Side-chain changes in a nanobody directed at a DUF3349 protein

The target is a DUF3349 domain-containing protein from a Gammaproteobacteria bacterium.

Target sequence: MSNTQNSELERRVDEVLFYIWDPFGFKGEPFARTEYRNYVEEVLNCLQDAKSANELTALLIDIVENRMGLVFSPEKSQTVGKLLFRHKKTIESET

Starting nanobody, numbered sequentially along its chain: DVQLVESGGGLVHPGGSLRLSCAASGRTSSIQALGWFRQAPGKDREFVAAITPRNGRTYYADSVQGRFTISRDNDKNSVYLQMNSLKPEDTAVYYCAALALTTSSGGGLTWAYWGRGTQVTVSS

All structures and shifts in binding described here are computational predictions, not experimental observations.

Round 1. The binder receives valine in place of Thr52, a CDR2 residue that hydrogen-bonds to the backbone of target Met68. Predicted affinity increases, and the change is kept. Val52 lies against target Phe24, Gly69 and Leu70, while binder Arg54 and Tyr59 each lose a hydrogen bond to the target backbone. Exchanging a hydroxyl for a methyl probably suits this nonpolar patch well enough to offset those losses.

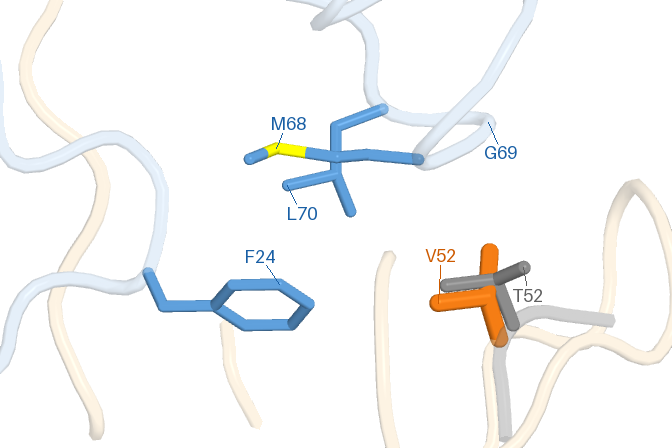
Valine (orange, new) in place of Thr52 (gray, old), with target Phe24, Met68, Gly69 and Leu70 (blue). In every panel, a dashed line is a polar contact in that particular model; the discussion ignores those that don't recur across predictions.

Round 2. Aspartate goes in place of Ala33 in CDR1, with phenylalanine in place of Asn55 and serine in place of Tyr59 in CDR2. Ala33 grazes target Phe24, Tyr59 rests against it, and both Asn55 and Tyr59 hydrogen-bond to the backbone of target Arg67. The variant greatly underperforms the best design so far in silico. It cannot be placed reliably; added polarity beside Phe24 is one possible cause.

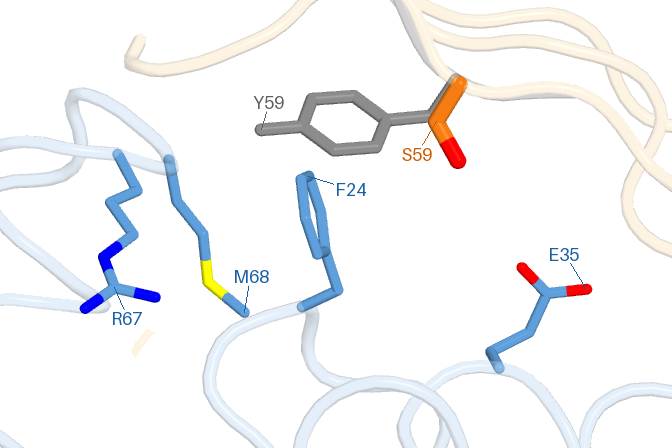
Serine in place of Tyr59, overlaid on the earlier design's pose, with target Phe24, Glu35, Arg67 and Met68.

Round 3. Lysine in place of Arg57 in CDR2 accompanies tyrosine in place of Trp111 in CDR3. Arg57 contacts target Arg67 and hydrogen-bonds to its backbone, while Trp111 bonds to the backbone of target Phe24. The modelled interaction gets weaker, and its geometry becomes uncertain. Both changes preserve chemical class, so the exact reach of a hydrogen-bond donor may matter.

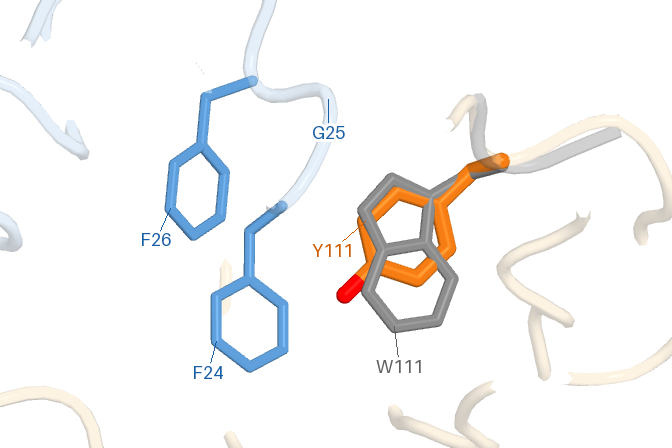
Tyrosine in place of Trp111, with target Phe24, Gly25 and Phe26.

Round 4. The changes are valine in place of Ala33 and, in CDR3, threonine in place of Gly107 and phenylalanine in place of Leu109. On the target, Ala33 grazes Phe24, Gly107 skims Phe72 and Ser73, and Leu109 meets Leu70. This variant is expected to be a weaker binder. Val33 engages Phe24, the Thr107 backbone hydrogen-bonds to target Lys76, and Phe109 meets Phe72. Binder positions 99 and 109 both lose Leu70, which may outweigh the gains.

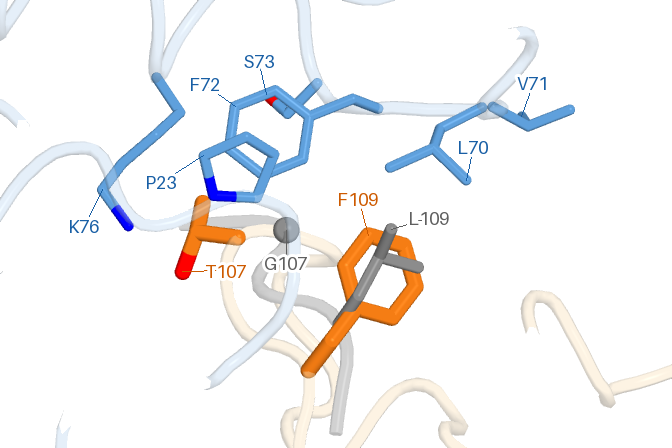
Phenylalanine in place of Leu109 and threonine in place of Gly107, with target Leu70, Phe72, Ser73 and Lys76.

Round 5. CDR2 takes asparagine in place of Arg57 and isoleucine in place of Tyr59. Both original residues hydrogen-bond to the backbone of target Arg67; Arg57 also leans on that residue, and Tyr59 on target Phe24. Predicted affinity increases sharply, and both changes are carried forward. Asn57 contacts target Met68 and bonds to its backbone, Ile59 retains Phe24, and framework Asp62 gains a salt bridge with target Arg37. Removing a positive charge beside Arg67 while keeping Phe24 covered plausibly helps, though the two contributions cannot be separated.

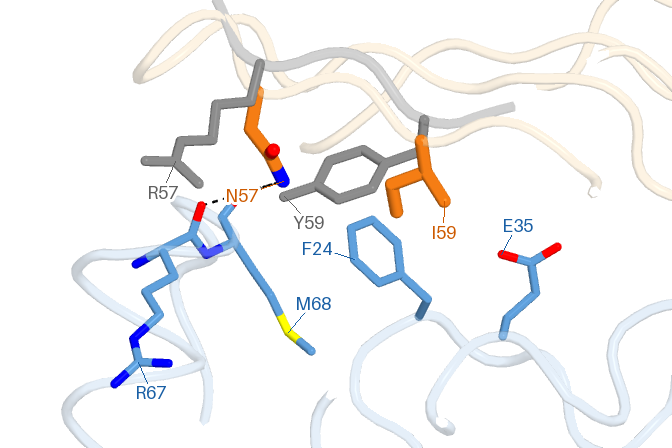
Isoleucine in place of Tyr59 and asparagine in place of Arg57, with target Phe24, Glu35, Arg67 and Met68.

Round 6. CDR3 receives valine in place of Ala100, proline in place of Leu101 and leucine in place of Gly108, all at positions without persistent target contact. The combination outperforms the best design so far in silico and is adopted. Leu108 reaches target Phe72 and Lys76, and binder Gly107 forms a backbone-to-backbone hydrogen bond with target Ser73. This extension of the interface is a likely reason, although Val100 and Pro101, still without steady contacts, could help by shaping the loop.

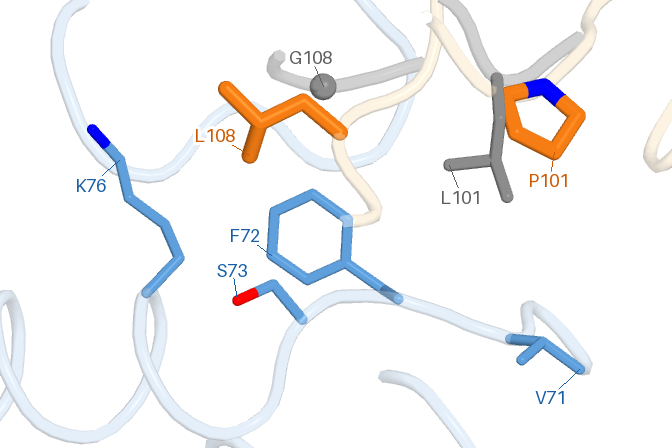
Leucine in place of Gly108 and proline in place of Leu101, with target Val71, Phe72, Ser73 and Lys76.

Round 7. The binder carries tryptophan in place of Asn55 and, in CDR3, isoleucine in place of Leu99 and phenylalanine in place of Leu108. The outgoing residues respectively engage the target's Arg67 backbone, Phe24, and Phe72 with Lys76. The modelled interaction gets much weaker. Trp55 spreads over target Glu65, Asn66, Arg67 and Gly69 without asparagine's hydrogen bond, Ile99 keeps Phe24, and Phe108 holds only Lys76. Binder Arg54 and Asn57 also lose contacts, suggesting that the bulky indole disturbs CDR2.

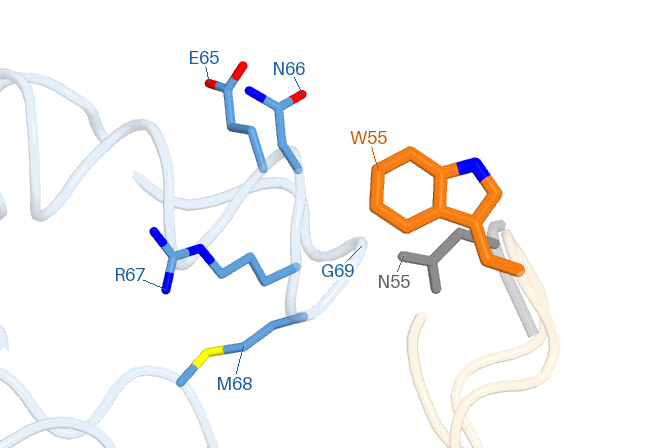
Tryptophan in place of Asn55, with target residues Glu65 through Gly69.

Round 8. Aspartate in place of Ser104 is paired with leucine in place of Ala112, at CDR3 positions that do not steadily touch the target. Predicted affinity is essentially unchanged, and neither is kept. The new side chains also form no lasting contacts, which probably explains the indifference.

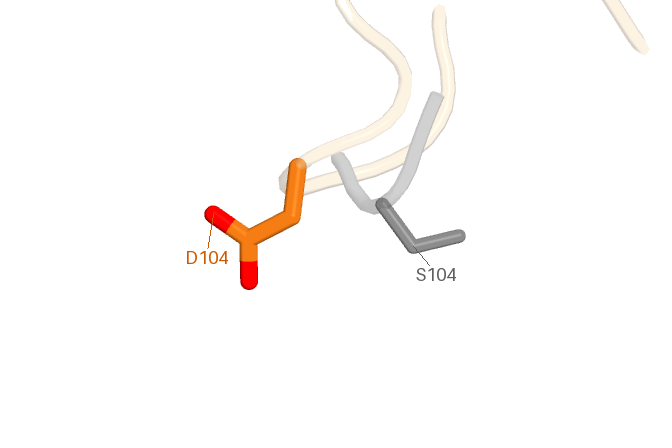
Aspartate in place of Ser104, with no target residue near enough to show.

Round 9. Aspartate in place of the noncontacting Ser104 is now tested alone. The modelled interaction stays about the same, and serine remains. Asp104 finds no steady partner, and the result argues against two opposing effects having cancelled in the previous round.

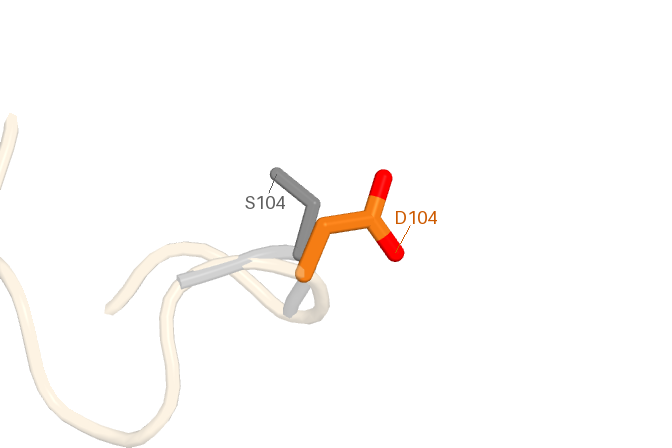
Aspartate in place of Ser104, with no target residue in drawing range.

Round 10. The binder has glycine in place of Ala33, which brushes target Phe24, and tryptophan in place of Leu99, which sits against it. The pair is expected to hurt binding severely. No dependable arrangement emerges, so the cause is conjectural: tryptophan may crowd Phe24, or glycine may loosen CDR1.

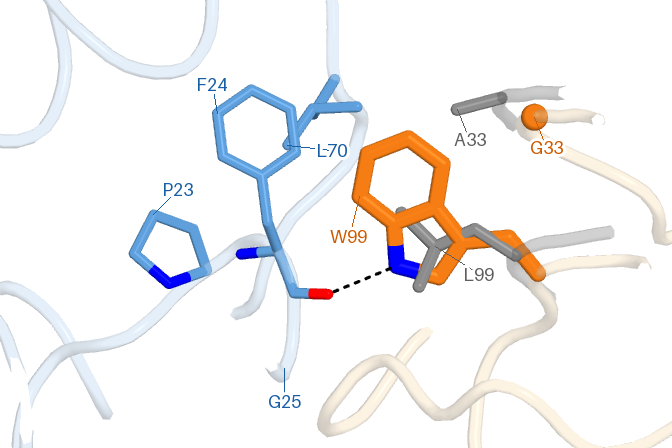
Tryptophan in place of Leu99 and glycine in place of Ala33, with target Pro23, Phe24, Gly25 and Leu70.

Round 11. Lysine goes in place of both Gly106 and Leu109 in CDR3. The glycine lightly touches target Ser73, while the leucine covers target Leu70 and Phe72. Predicted affinity decreases. Lys106 only skims target Ser73 and Lys76, and Lys109 hydrogen-bonds to the backbone of target Val71. Binder Gly107 and Leu108 lose the contacts gained in round 6, so charge at this nonpolar patch may dislodge the neighbouring loop segment.

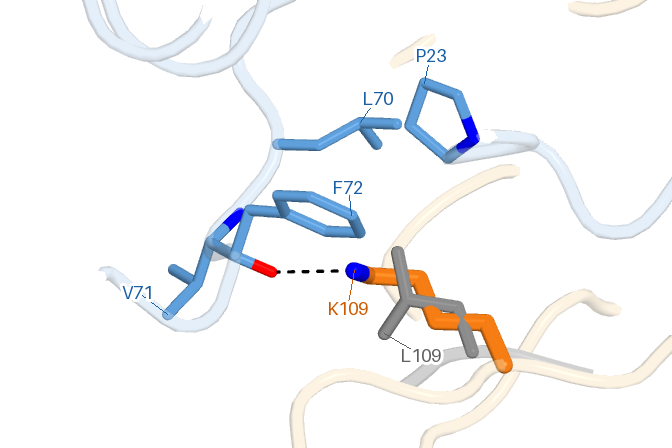
Lysine in place of Leu109, with target Pro23, Leu70, Val71 and Phe72.

Round 12. This round combines leucine in place of Val52, tyrosine in place of Arg54 and phenylalanine in place of Leu109. On the target, Val52 touches Phe24, Gly69 and Leu70, Arg54 engages Gly69 and Val71, and Leu109 meets Leu70 and Phe72. The result is expected to be a far weaker binder. Its placement is unresolved, but larger side chains at 52 and 109 might be hard to fit around Leu70.

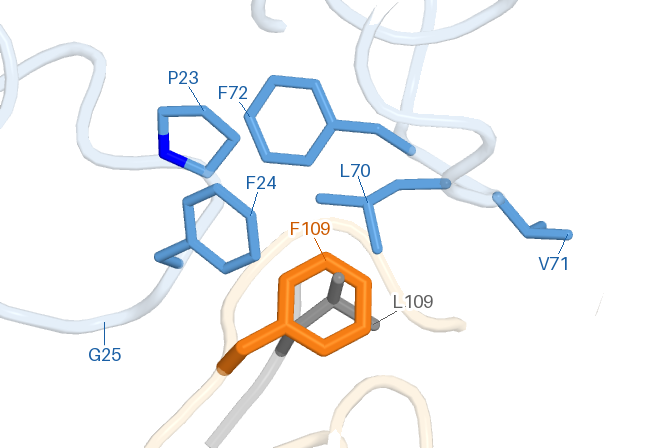
Phenylalanine in place of Leu109, with target Phe24, Leu70, Val71 and Phe72.

Round 13. Tyrosine in place of Val52 comes with isoleucine in place of Leu109. Both outgoing residues touch target Leu70, with valine also meeting Phe24 and Gly69, and leucine Phe72. In silico, the variant underperforms by a wide margin and has no reliable binding geometry. As in round 12, limited room at position 52 is plausible, though a change at 109 again confounds the reading.

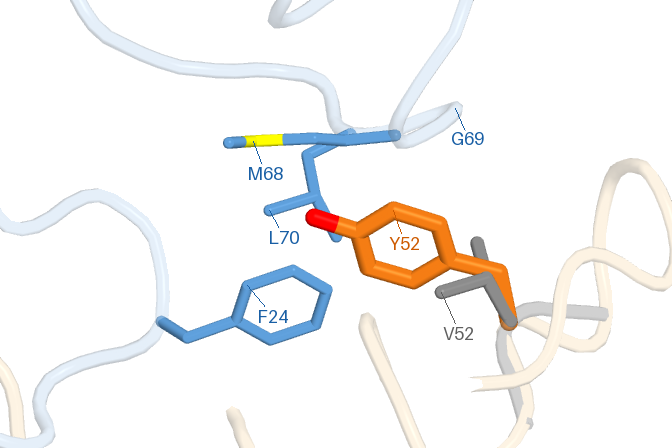
Tyrosine in place of Val52, overlaid on the earlier design's pose, with target Phe24, Met68, Gly69 and Leu70.

Round 14. CDR3 takes threonine in place of Gly107, whose backbone bonds to target Ser73, and arginine in place of Leu108, which contacts target Phe72 and Lys76. Predicted affinity holds roughly level, and the changes are not adopted. Thr107 rests on Ser73 and Lys76, while Arg108 lies near the like charge of target Lys27. Threonine's contacts may compensate for leucine's, or this edge may simply be tolerant.

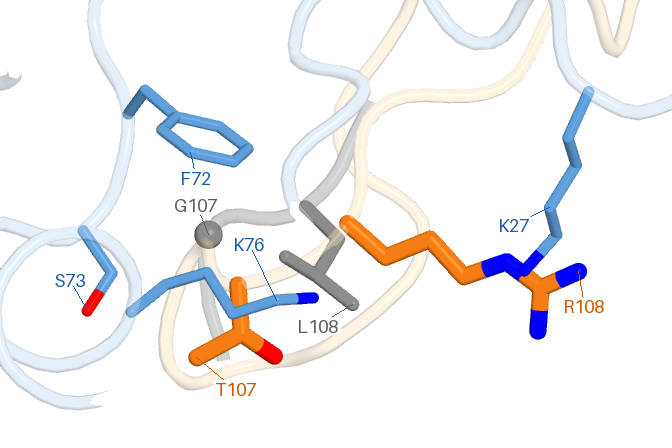
Threonine in place of Gly107 and arginine in place of Leu108, with target Lys27, Phe72, Ser73 and Lys76.

Round 15. The binder receives aspartate in place of Asn57, isoleucine in place of Leu109 and leucine in place of Trp111. On the target, Asn57 bonds to the Arg67 and Met68 backbone, Leu109 covers Leu70 and Phe72, and Trp111 bonds to the Phe24 backbone while touching Phe26. The modelled interaction gets far weaker. New contacts cannot be assigned with confidence, but neither aspartate nor leucine offers a side-chain hydrogen-bond donor, a possible explanation.

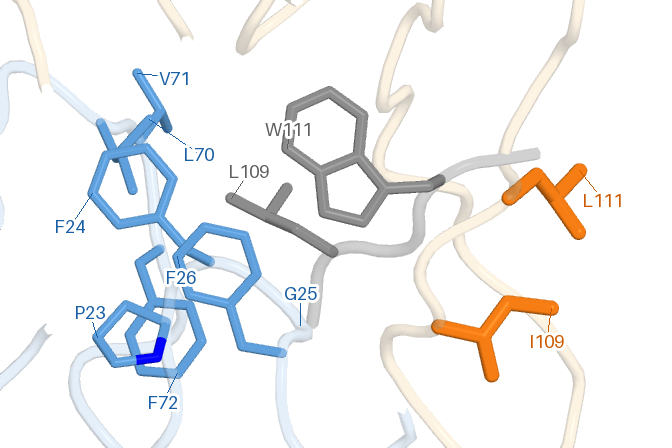
Isoleucine in place of Leu109 and leucine in place of Trp111, overlaid on the earlier design's pose, with target Phe24, Phe26, Leu70 and Phe72.

Round 16. The sole change is tyrosine in place of Arg54, a CDR2 residue that lies against target Gly69 and Val71 and hydrogen-bonds to the Gly69 backbone. It is expected to hurt binding. Tyr54 still touches Gly69 but loses the bond and Val71, which probably accounts for the decline. The larger drop in round 12 thus appears to involve the accompanying changes too.

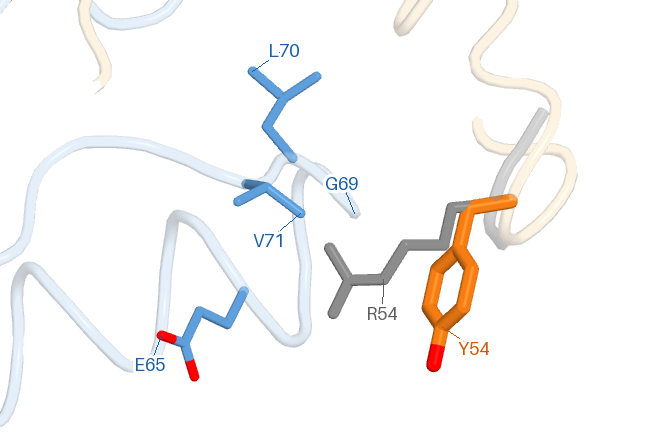
Tyrosine in place of Arg54, with target Glu65, Gly69, Leu70 and Val71.

The best design overall comes from round 6 and carries Val52, Asn57, Ile59, Val100, Pro101 and Leu108. It is expected to be a much stronger binder than the starting nanobody, and its interface is predicted with confidence.

Final sequence: DVQLVESGGGLVHPGGSLRLSCAASGRTSSIQALGWFRQAPGKDREFVAAIVPRNGNTIYADSVQGRFTISRDNDKNSVYLQMNSLKPEDTAVYYCAALVPTTSSGGLLTWAYWGRGTQVTVSS

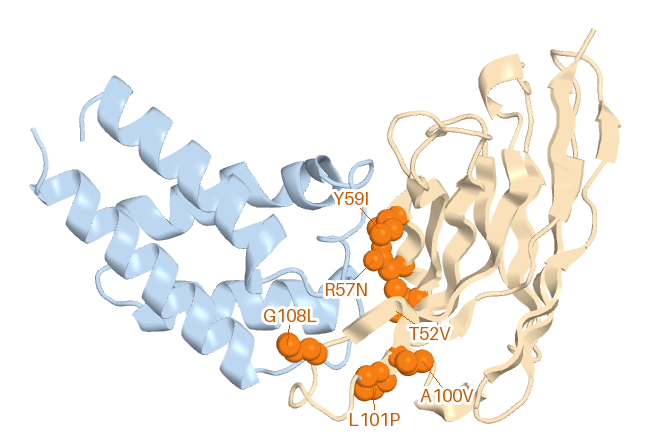
The final complex, with the target pale blue, the binder pale orange and side chains that differ from the start as orange spheres.

The predictions favor a binder that surrounds target Phe24, Leu70 and Phe72 with moderately sized aliphatic side chains: Val52, Ile59, Leu99 and Leu109, with Leu108 at a more tolerant edge. They also favor hydrogen-bond donors facing the target backbone, with binder Arg54, Asn55 and Asn57 along target Arg67 to Gly69, and binder Trp111 at Phe24. Binder Gln32 bonds to target Val71, framework Phe47 covers target Phe26, and framework Arg45 and Asp62 pair with target Glu29 and Arg37, although no round varies these binder positions. The models disfavor tyrosine at binder position 54 and, on the less certain evidence of combined changes, added bulk at 52, 55 or 99, charged or aromatic residues at 109, and replacement of Trp111.